# Tuning an antibody Fv against Immunity protein 48

Target, Immunity protein 48 from Eubacteriales: MEVSEYFQAANYISDEIFRASKTDTSKMNEQEKQIMGAFCFGALNGYSLENRISTVQIQSAMIAILVQKLQYDPSVAAQFFDFLVKCAEKDYHPTMNVIIHRGVEGYYQLEDSNKLRENISYIHKMVKKYNK

Starting Fv: VH: EVQLQESGPSLVKPSQTLSLTCSVTGDSVTDGFWSWIRKFPGNKLEYMGYIDYSGSTSYHPSLKSRISITRDTSKNQYYLQLNSVTTEDTATYYCASFSLDVWGAGTTVTVSS VL: DIVLTQSPATLSVTPGDSVSLSCRASQSIIFNLHWYQQKSHESPRLLIKYASDLESGIPSRFSGSGSGTDFTLSINSVETEDFGMYFCQQDYDILGTFGGGTKLEIK

Binder residues carry H: (heavy) or L: (light), target residues have no prefix, and numbering is sequential along each chain. All structures and changes in binding are computed, not measured.

The site spans helices and loops. Initially, the light chain meets the regions around E30, Q79 and Y92, while the heavy chain reaches P94, V98 and K129. Each trial mutates the best design so far, called the template.

## Trial 1

How does H:D101I/L:Y50M/L:D91Y look for binding?

Result: Poor; predicted binding deteriorates sharply. H:I101 rests against Y130 and N131, and L:Y91 engages H93, but CDR-L2's L:M50 gives up the tyrosine's contact with Q31. L:Y92 also loses its backbone hydrogen bond to target Y92. No single mutation can be blamed.

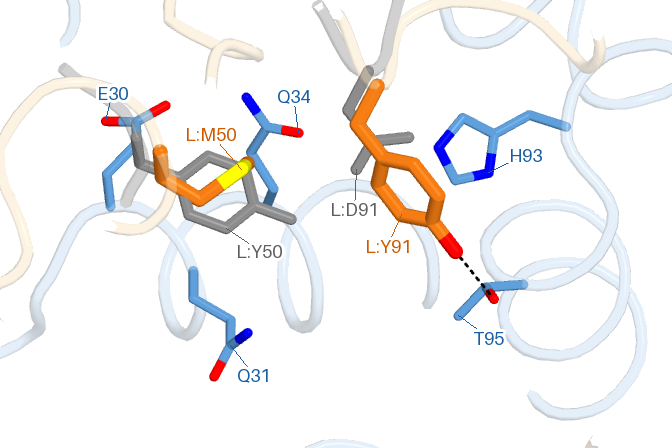
L:Y50M/L:D91Y, with old side chains gray, new ones orange, and target residues including E30, Q31, Q34 and H93 blue. In every panel, a dashed line is a polar contact in that particular model; the text counts only contacts that most of the models share.

## Trial 2

How would L:N32Y change the interaction with the target?

Result: It is predicted to weaken it greatly. In CDR-L1, L:N32 hydrogen-bonds to Q34. The variant cannot be placed reliably, so it is only an inference that tyrosine is too bulky for this polar contact.

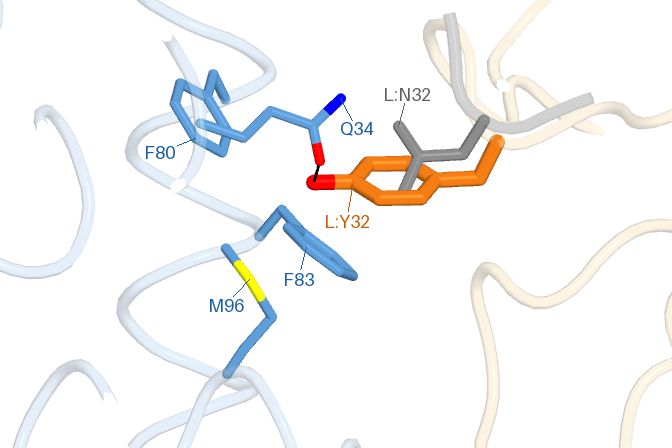
L:N32Y near target Q34, F80 and F83.

## Trial 3

How does L:Y50E change affinity for the target?

Result: It lowers predicted affinity steeply. L:Y50 lies across E30, Q31 and Q34, whereas the variant has no dependable binding geometry. Glutamate plausibly sacrifices the ring's packing and brings a like charge near E30.

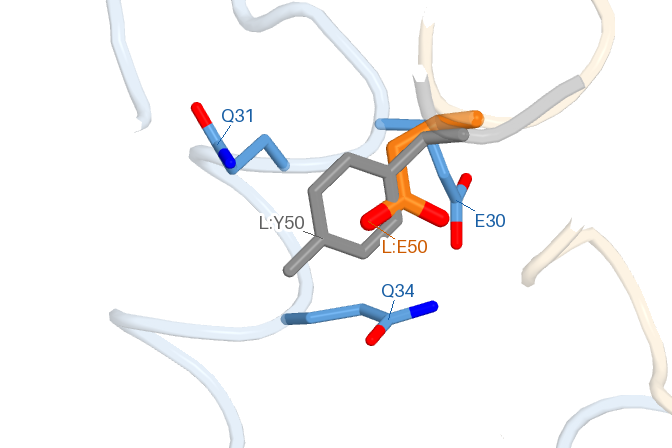
L:Y50E near target E30, Q31 and Q34.

## Trial 4

Does binding get worse or better with H:S97M?

Result: Better, by prediction, and this becomes the template. In CDR-H3, serine only grazes Y130, while methionine reaches K129, whose long hydrocarbon stem may suit a flexible, nonpolar neighbor. H:F33 gains contact with Y130, H:F98 with T95 and H:S99 with K132, although L:Y92 loses its backbone hydrogen bond.

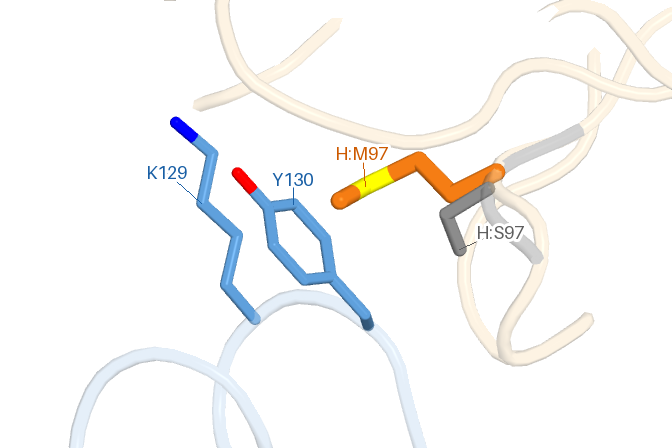
H:S97M near target K129 and Y130.

## Trial 5

Does H:D31S/H:F98S/L:D53E give the target a stronger partner than the template?

Result: No, a much weaker one is predicted. H:S31 trades a salt bridge with K129 for contacts with Y130, and L:E53 hydrogen-bonds to the E30 backbone. Both H:S98 and H:F33 leave P94 and T95. The lost packing and charge pairing may matter, but their effects cannot be separated.

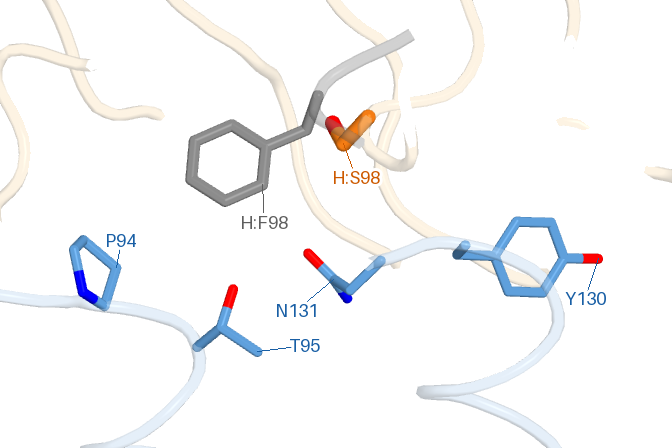
H:F98S near target P94, T95, Y130 and N131.

## Trial 6

How does L:D53E alone look for binding?

Result: Unremarkable, with predicted binding about unchanged, so the template stays. Aspartate skims N29 and E30 from CDR-L2, and the longer glutamate reaches the E30 backbone. That hydrogen bond may do little more than replace one to water.

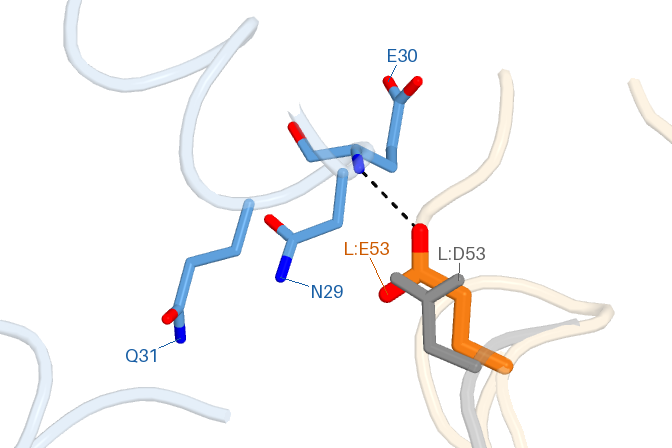
L:D53E near target N29, E30 and Q31.

## Trial 7

How would H:F33M/H:F98I/L:Y92K change the interaction?

Result: It is expected to weaken it. The binder shifts, with H:M33 losing Y130 and H:I98 losing T95. L:K92 keeps F83 but exchanges packing against target Y92 for a backbone hydrogen bond. Each mutation removes an aromatic ring, and any of them could contribute.

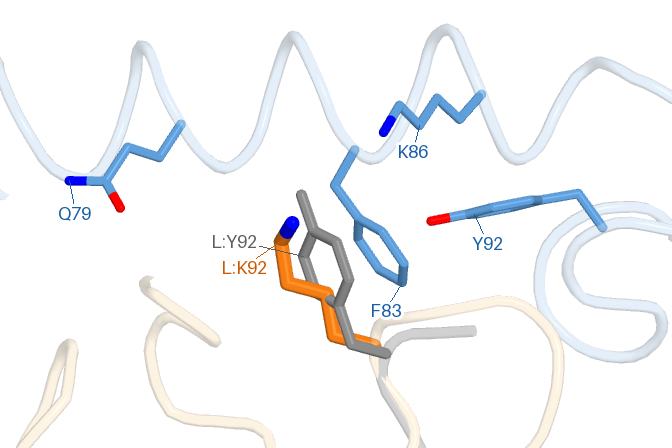
L:Y92K near target F83, K86 and Y92.

## Trial 8

How does L:I30T change affinity?

Result: It lowers computed affinity greatly. L:I30, in CDR-L1, nestles against Q79, F80 and F83 on a helix. The variant's placement is uncertain, but smaller, polar threonine probably covers the phenylalanines poorly.

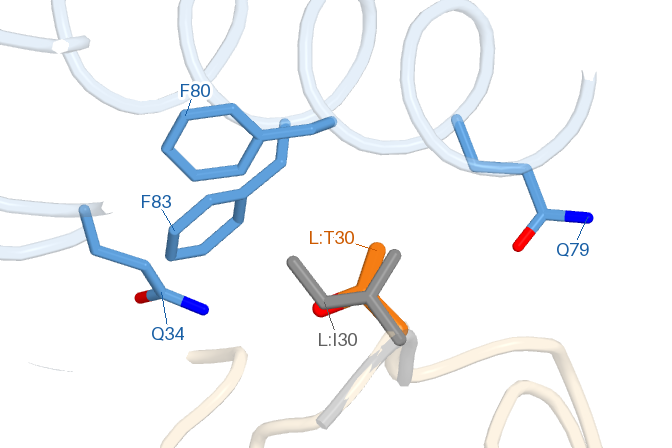
L:I30T near target Q79, F80 and F83.

## Trial 9

Does binding get worse or better with L:Y92I?

Result: Worse, as modelled. This CDR-L3 tyrosine lies against target F83 and Y92. Isoleucine, like lysine earlier, keeps F83 and gains a backbone hydrogen bond but stops packing against target Y92. A broad ring seems better at spanning both aromatic residues.

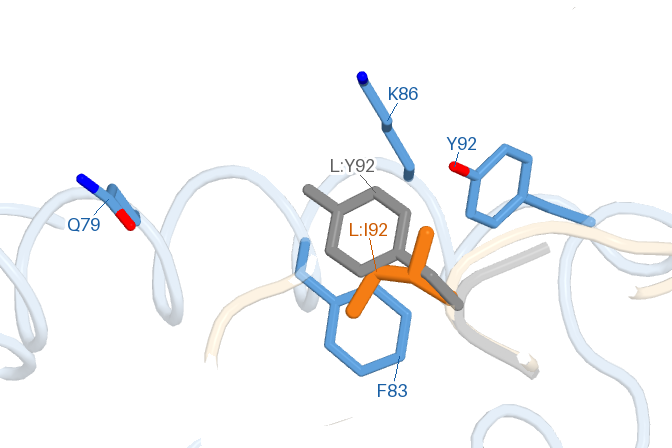
L:Y92I near target F83, K86 and Y92.

## Trial 10

Does H:D27E/H:G32L/L:Y50K make a stronger partner than the template?

Result: No, a far weaker one is expected. H:E27 preserves the K129 salt bridge, while H:L32 replaces glycine's backbone hydrogen bond to Y130 with packing. L:K50 hydrogen-bonds to Q34 but loses K132, perhaps through charge repulsion. H:M97 also leaves K129, so several causes are possible.

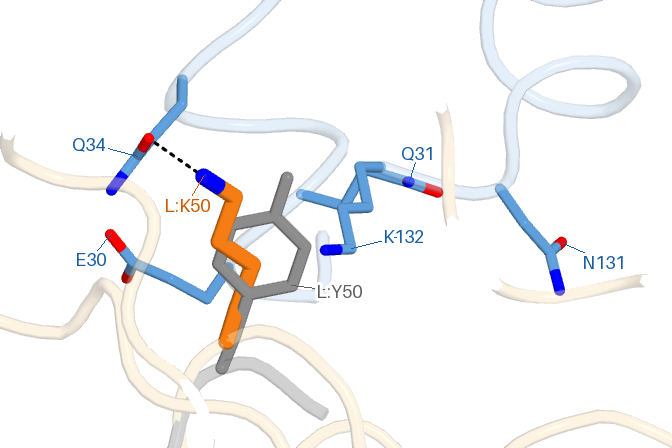
L:Y50K near target E30, Q31, Q34 and K132.

## Trial 11

How does H:F98L/L:D91Y/L:D93I look for binding?

Result: Poor; modelled binding deteriorates badly. In the template, H:F98 covers P94 and T95, L:D93 touches target Y92, and L:D91 makes a backbone hydrogen bond to H93 and a salt bridge with K132. Tyrosine cannot keep that bridge, but without a trustworthy structure of the variant the cause stays open.

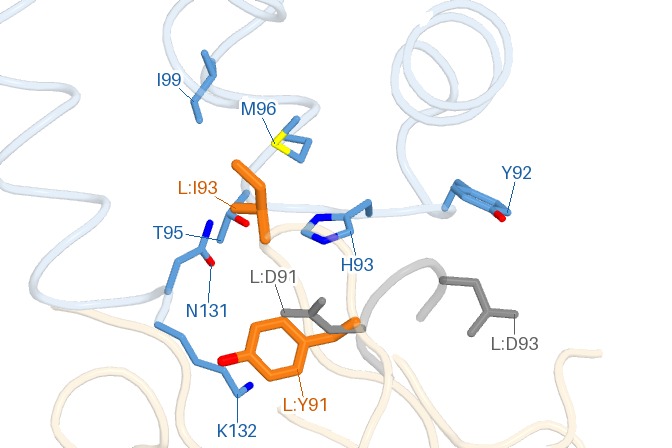
L:D91Y/L:D93I laid onto the template's pose, near target Y92, H93 and K132.

## Trial 12

How would H:F98N change the interaction?

Result: It is predicted to strengthen it, and the variant becomes the template. Phenylalanine covers P94 and T95 from CDR-H3, whereas asparagine merely brushes T95. The binder shifts: H:F33 leaves P94 and Y130 to join H:Y53 on M126, and L:D91 gains a hydrogen bond to H93. The benefit may come from this repositioning. Serine, isoleucine and leucine appear here only alongside other mutations, so their own effects are unknown.

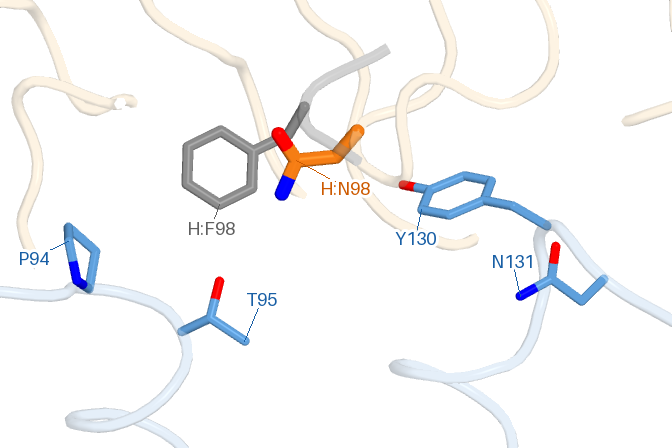
H:F98N near target P94, T95, Y130 and N131.

## Trial 13

How does L:F31S change affinity?

Result: It lowers predicted affinity sharply. The CDR-L1 phenylalanine spans E30, Y72 and V76, but serine retains only E30. The binder moves, and H:F33 and H:Y53 lose M126. The ring probably anchors the Fv on a nonpolar patch that serine cannot cover.

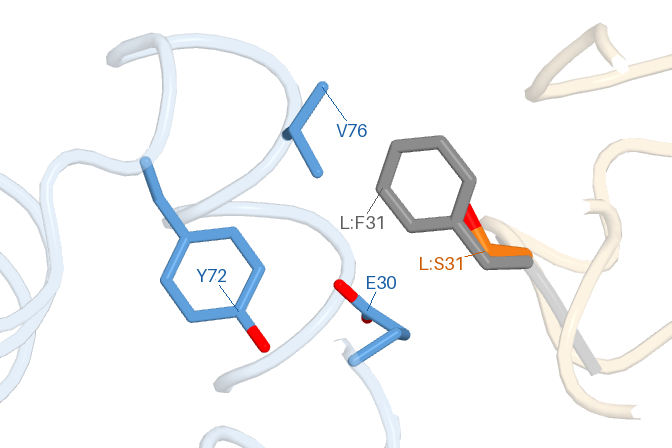
L:F31S near target E30, Y72 and V76.

## Trial 14

Does binding get worse or better with H:S54R/H:T57A/L:D53E?

Result: Better, by prediction, and all three enter the template. Neither CDR-H2 position has a steady contact beforehand; now H:R54 just grazes V98, and H:A57 still has none. L:E53 hydrogen-bonds to the E30 backbone, while H:D27 and H:D31 gain contacts with Y130. L:D53E alone is about neutral on an earlier template, and the contacts do not reveal which mutation helps.

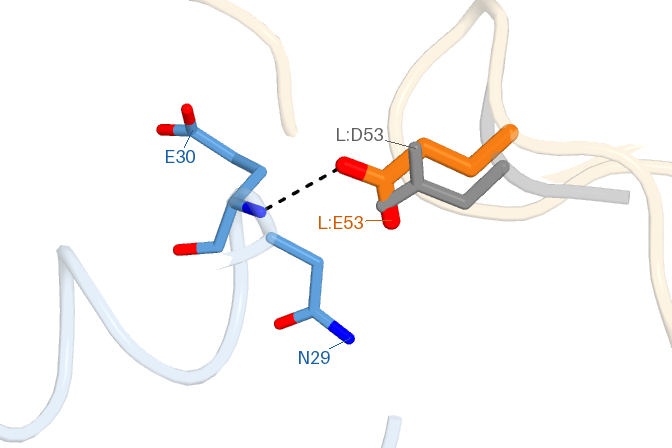
L:D53E near target N29 and E30.

## Trial 15

Does H:D31F give the target a stronger partner than the template?

Result: No, a weaker one is predicted. In CDR-H1, aspartate touches M126 and Y130, whereas phenylalanine spreads along Y122, K125, M126 and K129. Meanwhile H:F33 loses Y130 and N131, and H:N98 loses its backbone hydrogen bond with Y130. The larger ring seems to gain its contacts at its neighbors' expense.

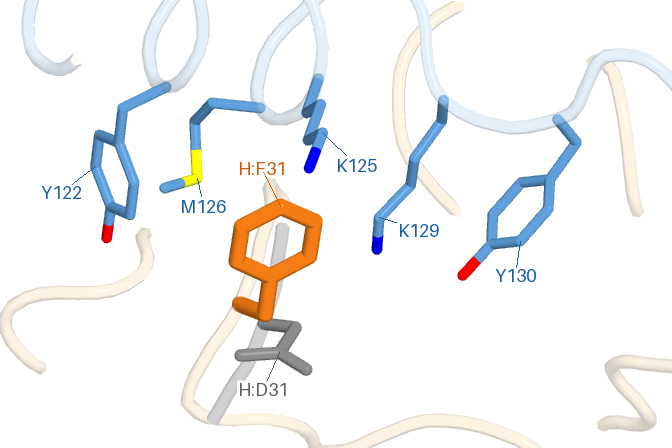
H:D31F near target Y122, K125, M126, K129 and Y130.

## Trial 16

How does L:S28R look for binding?

Result: Unremarkable, with computed binding about the same, so the template stays. In CDR-L1, arginine leans on Q79 where serine makes a hydrogen bond, and L:Y92 loses its hydrogen bond to K86. These changes may be minor or may offset one another.

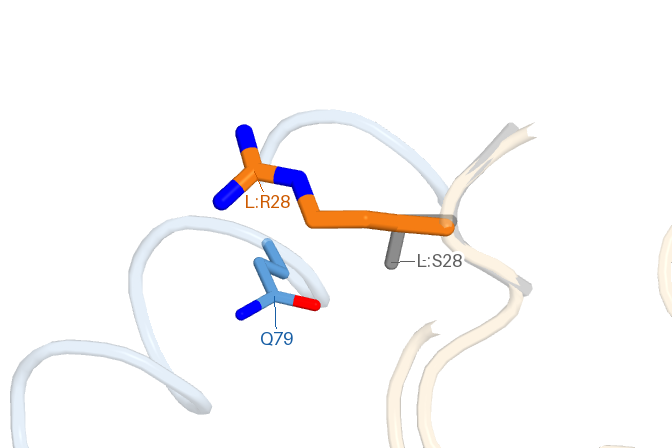
L:S28R near target Q79.

## The best design

The design from trial 14 is best overall. It carries H:S54R/H:T57A/H:S97M/H:F98N/L:D53E, is modelled with a confident interface, and is predicted to bind far better than the start.

Final Fv: VH: EVQLQESGPSLVKPSQTLSLTCSVTGDSVTDGFWSWIRKFPGNKLEYMGYIDYRGSASYHPSLKSRISITRDTSKNQYYLQLNSVTTEDTATYYCAMNSLDVWGAGTTVTVSS VL: DIVLTQSPATLSVTPGDSVSLSCRASQSIIFNLHWYQQKSHESPRLLIKYASELESGIPSRFSGSGSGTDFTLSINSVETEDFGMYFCQQDYDILGTFGGGTKLEIK

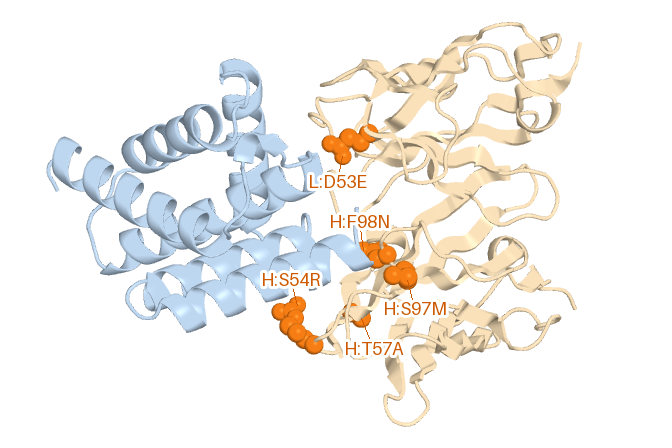
The final complex, with the target pale blue, the binder pale orange and side chains that differ from the start as orange spheres.

## What this target wants

On the light chain, the predictions favor keeping the original packing residues: hydrophobic L:I30 against F80 and F83, aromatic L:F31 against E30 and V76, L:Y50 across E30, Q31 and K132, and L:Y92 against target F83 and Y92. They also favor compact, polar L:N32 beside Q34.

On the heavy chain, they favor flexible, nonpolar H:M97 against K129 and Y130, followed by small, polar H:N98, which in the final model hydrogen-bonds to N131 and the Y130 backbone. Around these, H:F33 and H:Y53 cover M126, and H:D27 pairs with K129. H:S54R/H:T57A/L:D53E is favored only as a set.

The predictions argue against shrinking the light chain's packing residues, putting an acid at L:50, or adding a bulky ring at L:32 or H:31. L:28 tolerates arginine and L:53 either acid. A new contact is best judged together with the contacts it displaces.